Mutating an antibody Fv against the iron donor protein CyaY

The target was the iron donor protein CyaY from Myxococcota: MSEEKLAEAVFERLAAQELHELLEALVDCGEEVDPDLQSGVLTLEFEDGSQYVLNSHRAARQIWMAAEQTAWHFDYQRSTTRWIAVQTGVELRAELSAAMSRKLGATVKLAVTV

The starting Fv, numbered sequentially along each chain, was: VH: QVQLQQSGPGLVKPSGTLSLTCAVSGASISNGFLWSWVRQSPGRGLEWIGGIYADGKTSYSPSLKSRVTMSVDQPKNQFSLHLTSVTAADTAVYYCARGIFGFDYWGQGTLVTVSS VL: DIQLTQSPSSLSVSVGDRVTITCRASQAIDNQFAWYQQKPGKAPKLLLYAVSLLQSGVPSRFSGSGSGTDFTLTISSLQPEDFATYYCQHYDDGYFFGGGTKVEIK

Predicted structure:
């Protein structure tokens, strides 16, 4: 049974909070990446000029990520308060850190906030 | 490098079915992107027809949804458009496209003429 | 449904000119907004997405701005390869395009 969709205002708040927390974790991770959050869009620019992009998708109540040649769609899971990839069941920070690790050729850890 | 290559007939009789296929290379079609069809008629702008995800979920333009079906062939890395009951108003250049934040890759376009 | 109205529908300009194209939405929309360039006989090419983010390989003379109902594409100094038709798009549900703006040589 599908959960009831989040109210638009609740979704917007939760998505914005997640992107802000991701920005903080990316700044703190010490990797050669230039994170930026402007107008609700989080971008990660790498030394080779390539980018990962994360943005909220209001109609779907999801956070969407494009990285490499793959797109992820994350649903908010109320029970864990985490964003979960529809395609894999994996949490957003785990997906992002795995993508970055593949890109950089080294293990990337993103700090988990409370 | 991602490339989208279109195929299908360019001439369709009125009341017939327009059928086009888009072959994807350089990326897996099962990669979370929306695979769309867009058309452009002479003297008109661009019109989104609909899109499909690799899992078979579709979204169709409300004005066309009664006549549109789309499908994915994952083994062949292809997706297809079928538009039924065509008229002269369906004469257009048809494009396939991939998107998540706008449409970043497009097929070459296929002019489809509806004529008796 | 959201309608996007572009203005002007066409303009005649010279190389080196600053070009501004506007797109107005029938109601306020989010940042799921893109601009495309199309040359005759070619598929559209994505220039900008998320209002102001430049697609890879697009020259920095292209820029985008706007929010709510009013959005703008600017070409800071028109080059010969920039004569084309430009389209705006909202790509969050429904995928609506503007009617296009033809930029042609004076």

All structures and outcomes described here were computed, and none rests on a binding measurement.

The first variant combined light-chain Q32A and D92S, and it came out behind the starting design in the prediction. Q32 in CDR-L1 had hydrogen-bonded to the backbone of target S56, and D92 in CDR-L3 to target H57. Alanine made no lasting contact, and serine only grazed target H57 and A59. The shorter side chains probably could not reach their partners. The starting design remained the parent.

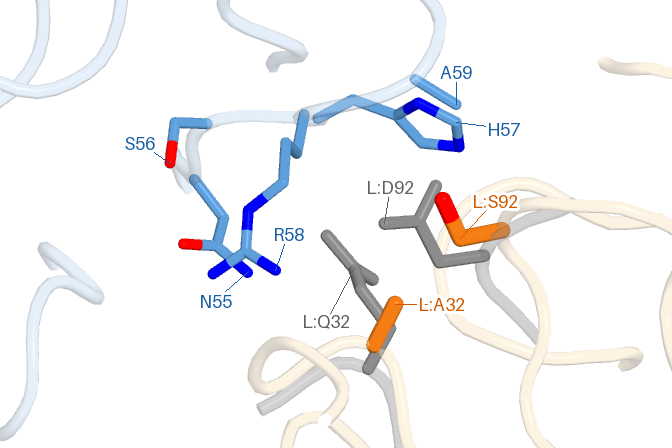
Light-chain Q32A and D92S beside target S56, H57 and A59, with old side chains in gray, new ones in orange and target residues in blue. Dashes in these pictures mark polar contacts in a single prediction; the discussion ignores those that don't recur across predictions.

Heavy-chain I100H and F101V, both in CDR-H3, greatly reduced predicted binding. In the parent, I100 rested on target W64, A66 and A71, and F101 on target V53, N55, W64 and A66. The variant could not be placed reliably on the target, so its contacts were unknown. A more polar residue and a smaller one plausibly made a poor cover for this largely hydrophobic strand surface.

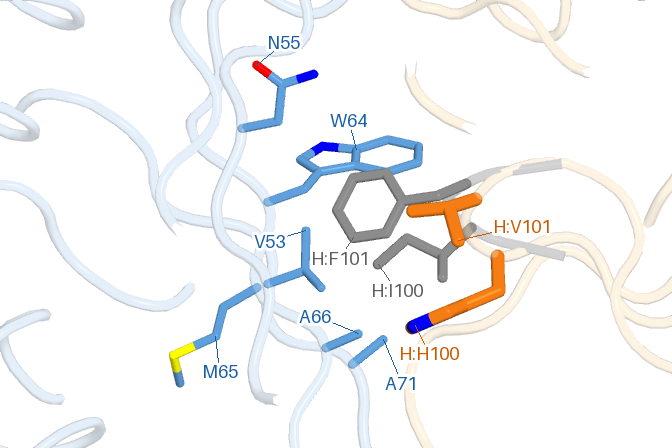
Heavy-chain I100H and F101V, laid onto the parent's pose, near target V53, N55, W64, A66 and A71.

With heavy-chain A54G and light-chain D30Y, predicted binding was improved. Heavy-chain position 54, in CDR-H2, had no steady contact with the target as either residue. In CDR-L1, D30 had only brushed target R58, whereas Y30 packed against it. An aromatic ring offers a broad surface to an arginine side chain, which may explain the gain, although an indirect effect of the glycine could not be excluded. This variant became the parent.

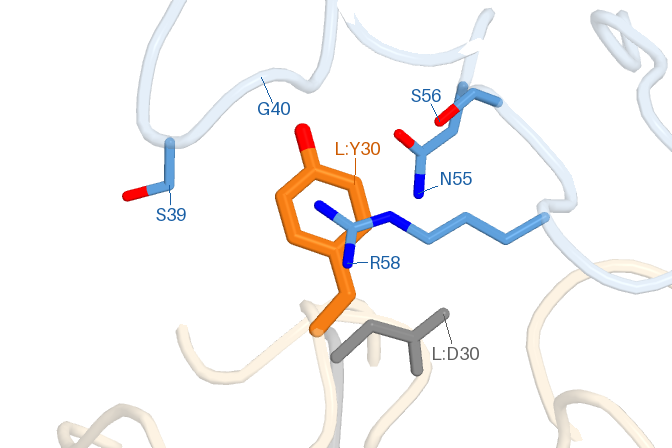
Light-chain D30Y with target S39, G40, N55, S56 and R58.

Heavy-chain I100F together with light-chain D92E came out ahead in the prediction. The phenylalanine kept the isoleucine's contacts with target W64, A66 and A71 and extended them to M65 and H73. Light-chain D92, which in this parent bonded to the backbone of target A59, gave way to a longer glutamate that formed a salt bridge with target R58. Both fuller packing and charge pairing could have helped, and both mutations were carried forward.

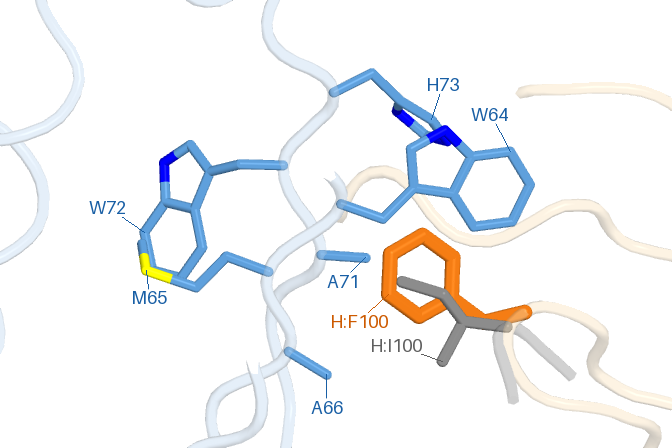
Heavy-chain I100F with target W64, M65, A66, A71 and H73.

A variant carrying heavy-chain G32L and light-chain Y49F was much less likely to bind, by the model. Locally, both positions gained contact: the CDR-H1 leucine packed on target A71, H73 and Q87, which glycine had only skimmed, and the framework phenylalanine settled on target V53. However, heavy-chain N31 lost its hydrogen bonds to target Q69 and A71, and heavy-chain F100 left target H73. A bulky side chain in place of glycine may have displaced its neighbours, and the parent was kept.

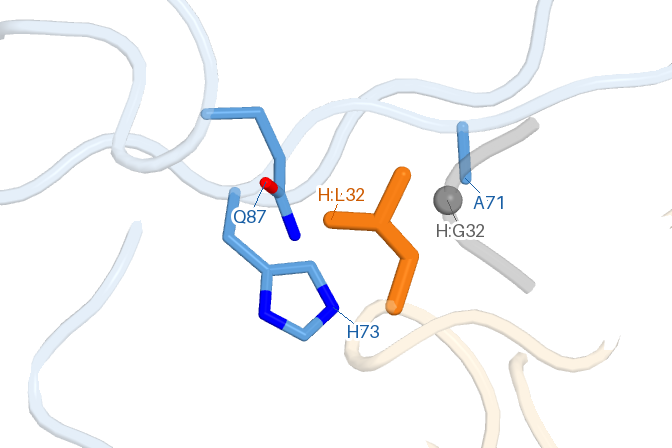
Heavy-chain G32L with target A71, H73 and Q87.

Heavy-chain F100I and light-chain Y30D restored two starting residues, and predicted binding was reduced. The isoleucine packed on target W64 and A66 but missed the ring's contacts with M65, A71 and H73. Light-chain D30 packed on target R58, which Y30 only grazed in this model of the parent, while light-chain Q32 and Y91 lost contact with target H57. The smaller footprint in CDR-H3 offered the clearer explanation, though the two reversions were not separated.

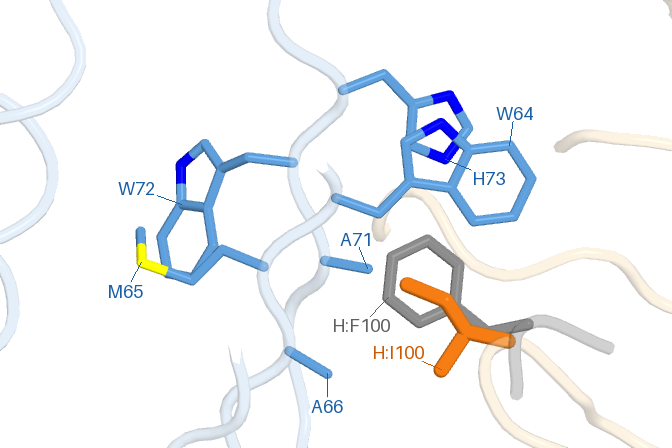
Heavy-chain F100I with target W64, M65, A66, A71 and H73.

Next came heavy-chain Y105F and light-chain Q32H, which improved predicted binding. Heavy-chain position 105, in CDR-H3, made no steady target contact before or after. Light-chain H32 packed on target H57 as the glutamine had, but lacked its hydrogen bond to the S56 backbone. Elsewhere, light-chain D93 gained contact with target A59, light-chain L53 shifted from target V41 to T43, and light-chain Y91 lost a backbone bond to target H57. These contacts did not clearly explain the gain. The variant became the new parent.

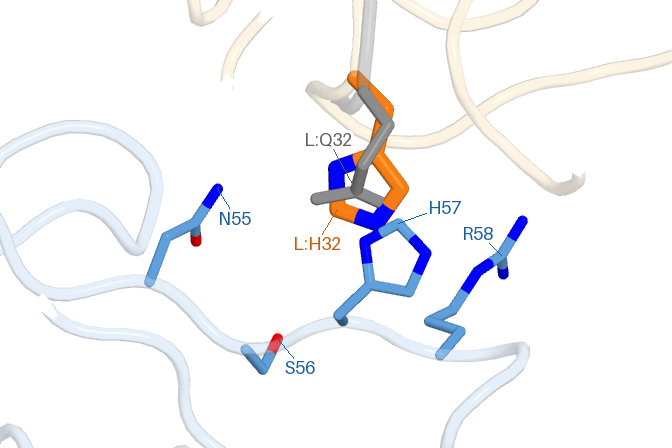
Light-chain Q32H with target N55, S56, H57 and R58.

Light-chain Y49G and D93R put the design far behind the parent in the prediction. The framework tyrosine had lain against target V53, and glycine left no side chain to do so, although light-chain L53 picked up a contact there. In CDR-L3, D93 had packed on target A59, which the arginine scarcely reached. Lost hydrophobic cover and a positive charge introduced near target R58 were both plausible costs.

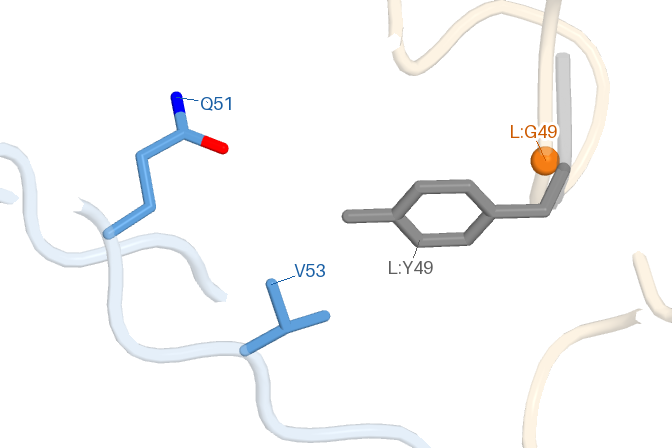
Light-chain Y49G with target Q51 and V53.

Predicted binding also fell sharply with heavy-chain Y53W and light-chain H32W. The CDR-H2 tryptophan packed on target W64 and H73, which the tyrosine had hardly met. Light-chain W32 spread beyond target H57 to N55, S56 and W64 and bonded to the S56 backbone. Yet the salt bridge from light-chain E92 to target R58 disappeared, as did the hydrogen bonds from heavy-chain G32 to target H73 and from heavy-chain R98 to target Q69. The large rings seemed to gain their contacts at the expense of existing polar ones.

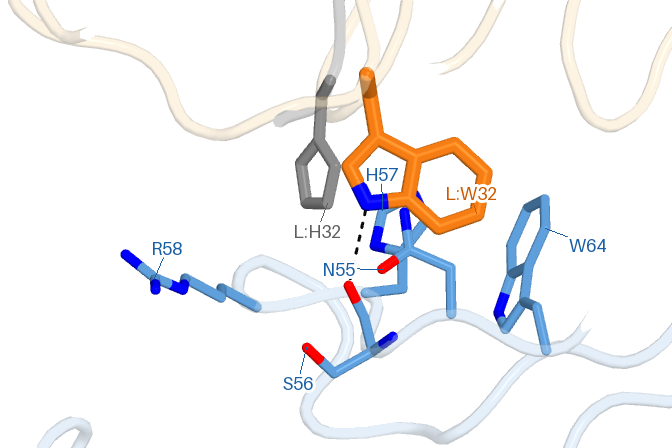
Light-chain H32W with target N55, S56, H57, R58 and W64.

The pairing of heavy-chain F33K with light-chain A50I was far less likely to bind, by the model. F33 in CDR-H1 had packed on target Q69, T70 and A71, while A50 in CDR-L2 lay at the edge of target V41. No dependable arrangement of the complex emerged. Replacing a packed ring with a charged, flexible chain could have been costly, as could crowding from the branched isoleucine.

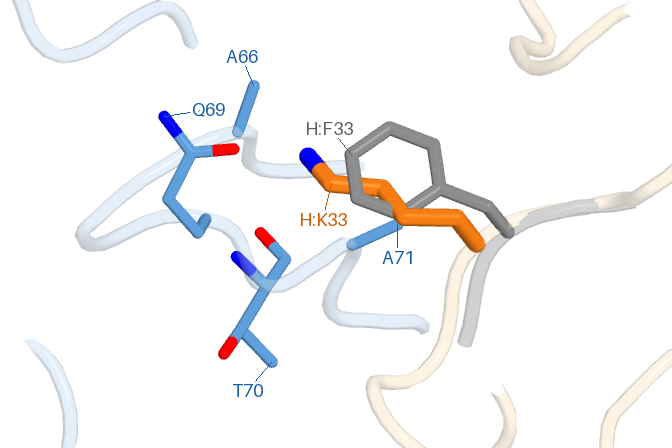
Heavy-chain F33K, laid onto the parent's pose, near target Q69, T70 and A71.

Heavy-chain N31D combined with light-chain H32W greatly reduced predicted binding. N31 in CDR-H1 had hydrogen-bonded to the backbone of target Q69 and, through its own backbone, to that of A71. Aspartate, which lacks the amide's hydrogen-bond donor, kept neither bond. Light-chain W32 made the same broad contacts as before, and heavy-chain R98 again lost target Q69. Two large losses sharing this tryptophan cast suspicion on it, although it was never tried alone.

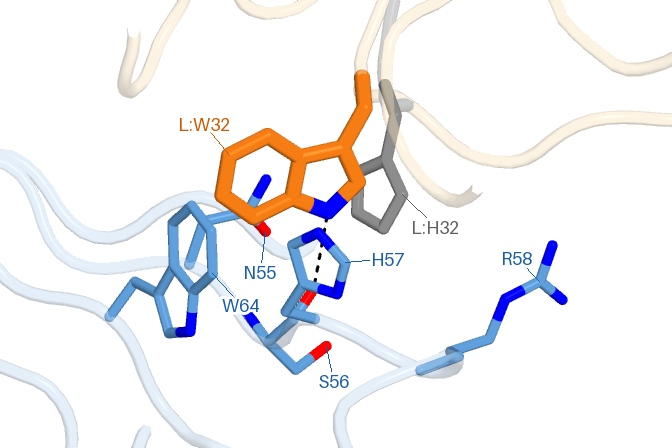
Light-chain H32W with target N55, S56, H57, R58 and W64.

Heavy-chain F101I and light-chain Y30Q came out far behind in the prediction. Where the phenylalanine had covered target V53, N55, W64 and A66, isoleucine reached only V53. Light-chain Q30 still packed on target R58 and added hydrogen bonds to S56 and the R58 backbone. These new bonds did not rescue the variant, which suggested, as the earlier valine had, that heavy-chain position 101 needed a broad ring.

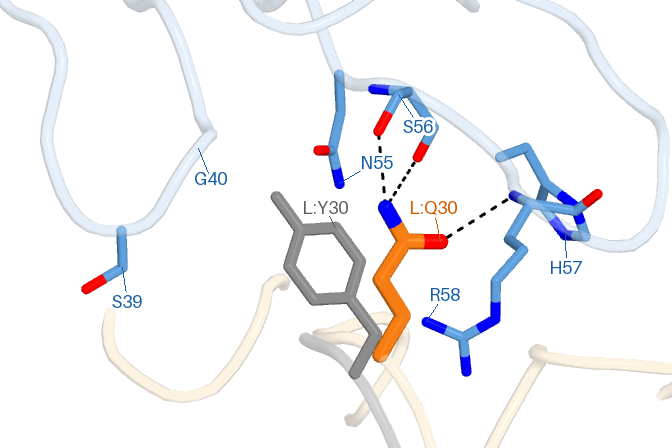
Light-chain Y30Q with target S39, G40, N55, S56, H57 and R58.

With heavy-chain N31G and F100L, predicted binding was reduced. The glycine lost the asparagine's bonds to target Q69 and A71, although neighbouring heavy-chain G32 took over a backbone bond to A71. Leucine held target W64, A66 and A71 but fell short of M65 and H73, and heavy-chain F101 slipped off target A66. Like isoleucine, leucine appeared to cover this patch less completely than phenylalanine.

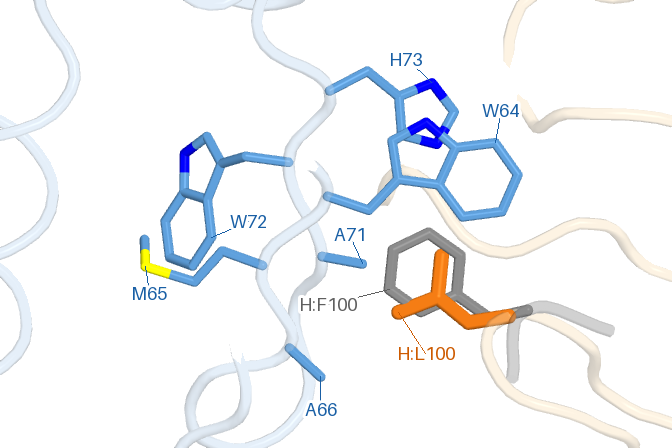
Heavy-chain F100L with target W64, M65, A66, A71 and H73.

Heavy-chain Y53R and F101Y made the design less likely to bind, by the model. The arginine packed on and hydrogen-bonded to target H73, which Y53 had only brushed. Y101 kept the packing on target V53, N55 and W64 and bonded to their backbones, but lost A66. The added bonds did not account for the decline. One possibility was that burying polar groups cost more in lost contact with water than the bonds returned.

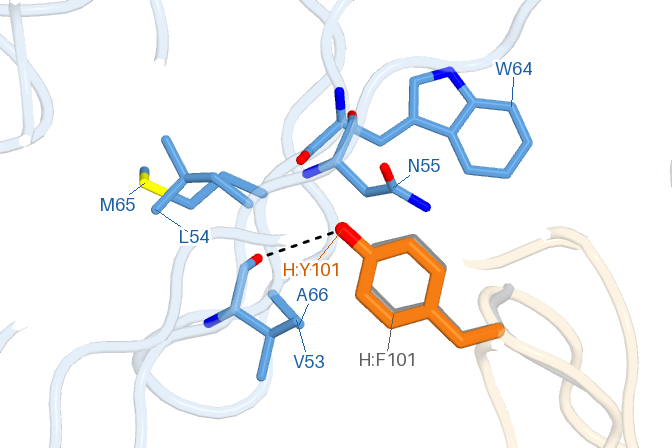
Heavy-chain F101Y with target V53, N55, W64 and A66.

Heavy-chain F33Y and light-chain Y30F left predicted binding essentially unchanged. Heavy-chain Y33 still packed on target T70 and A71, though no longer on Q69. Light-chain F30 touched target R58 and nearby residues only lightly, where the tyrosine had packed on R58. Both positions seemed to tolerate an exchange of similar rings, unless opposing effects cancelled. The parent was retained.

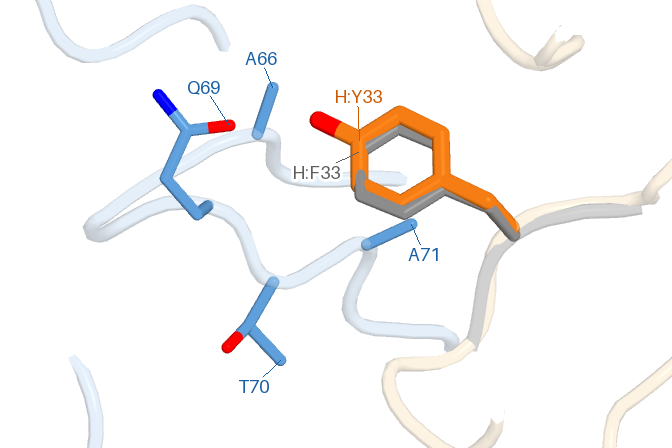
Heavy-chain F33Y with target A66, Q69, T70 and A71.

Returning to the starting aspartates through light-chain Y30D and E92D reduced predicted binding. D30 packed on target R58, as the tyrosine had, so the contacts showed little difference there. D92 hydrogen-bonded to target H57 in place of the glutamate's salt bridge with R58. Since the charge at this position was the same, glutamate's extra length probably allowed that pairing, though the lost tyrosine may also have mattered.

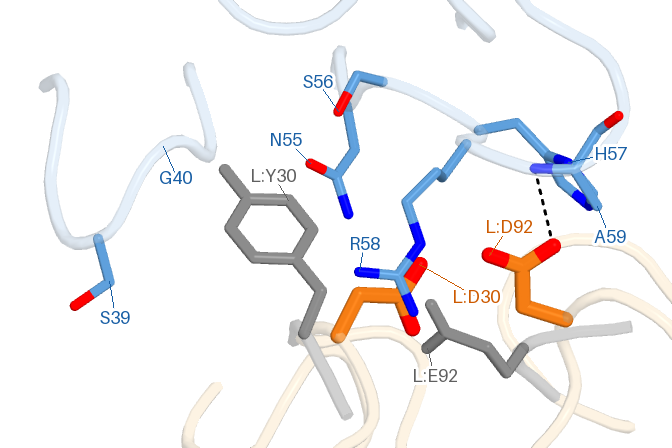
Light-chain Y30D and E92D with target S56, H57, R58 and A59.

Heavy-chain F33L with light-chain E92R fell far behind the parent in the prediction, and the model found no trustworthy placement on the target. The mutations removed the ring that had packed on target Q69, T70 and A71, and reversed the charge that had paired with target R58. Weaker packing, repulsion between arginines or both could have been responsible.

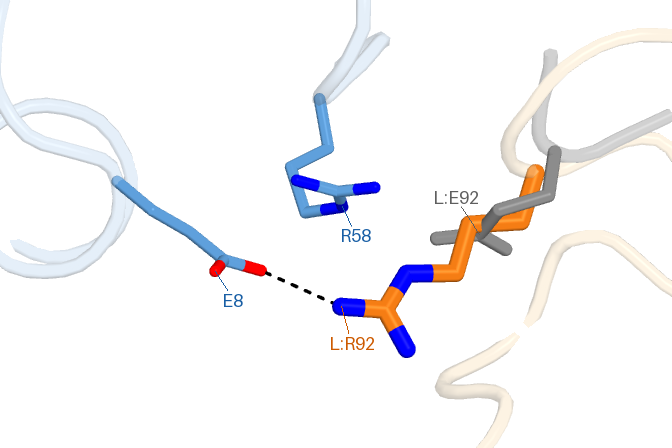
Light-chain E92R with target E8 and R58.

The best design overall carried heavy-chain A54G, I100F and Y105F and light-chain D30Y, Q32H and D92E. Its predicted binding was greatly improved over the start, and its interface was modelled with confidence. Its sequence was: VH: QVQLQQSGPGLVKPSGTLSLTCAVSGASISNGFLWSWVRQSPGRGLEWIGGIYGDGKTSYSPSLKSRVTMSVDQPKNQFSLHLTSVTAADTAVYYCARGFFGFDFWGQGTLVTVSS VL: DIQLTQSPSSLSVSVGDRVTITCRASQAIYNHFAWYQQKPGKAPKLLLYAVSLLQSGVPSRFSGSGSGTDFTLTISSLQPEDFATYYCQHYEDGYFFGGGTKVEIK

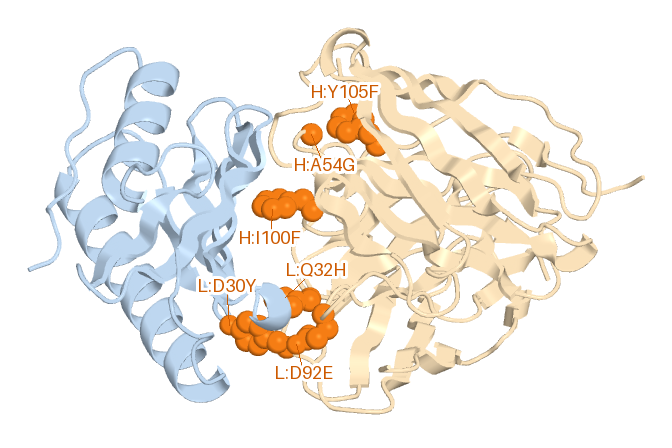
The final complex, with the target in pale blue, the binder in pale orange and side chains that differ from the start as orange spheres.

Because mutations were tried in pairs, preferences at single positions remained inferences. The predictions favored phenylalanines at heavy-chain positions 100 and 101, covering the target's strands around V53, W64, A66 and A71. Beside them, they favored phenylalanine or tyrosine at heavy-chain position 33 and an intact set of hydrogen bonds from heavy-chain N31, G32 and R98 to target Q69, A71 and H73. In the light chain, they favored glutamate at position 92 to pair with target R58, an aromatic ring at 30 near the same arginine, histidine at 32 against target H57, and the retained Y49 on target V53.

The predictions disfavored variants with aliphatic or more polar replacements for the CDR-H3 phenylalanines, a non-aromatic residue at heavy-chain position 33, or arginine at light-chain position 92 or 93. They also disfavored those with leucine at heavy-chain position 32 or tryptophan at light-chain position 32, in which new packing came with the loss of hydrogen bonds elsewhere.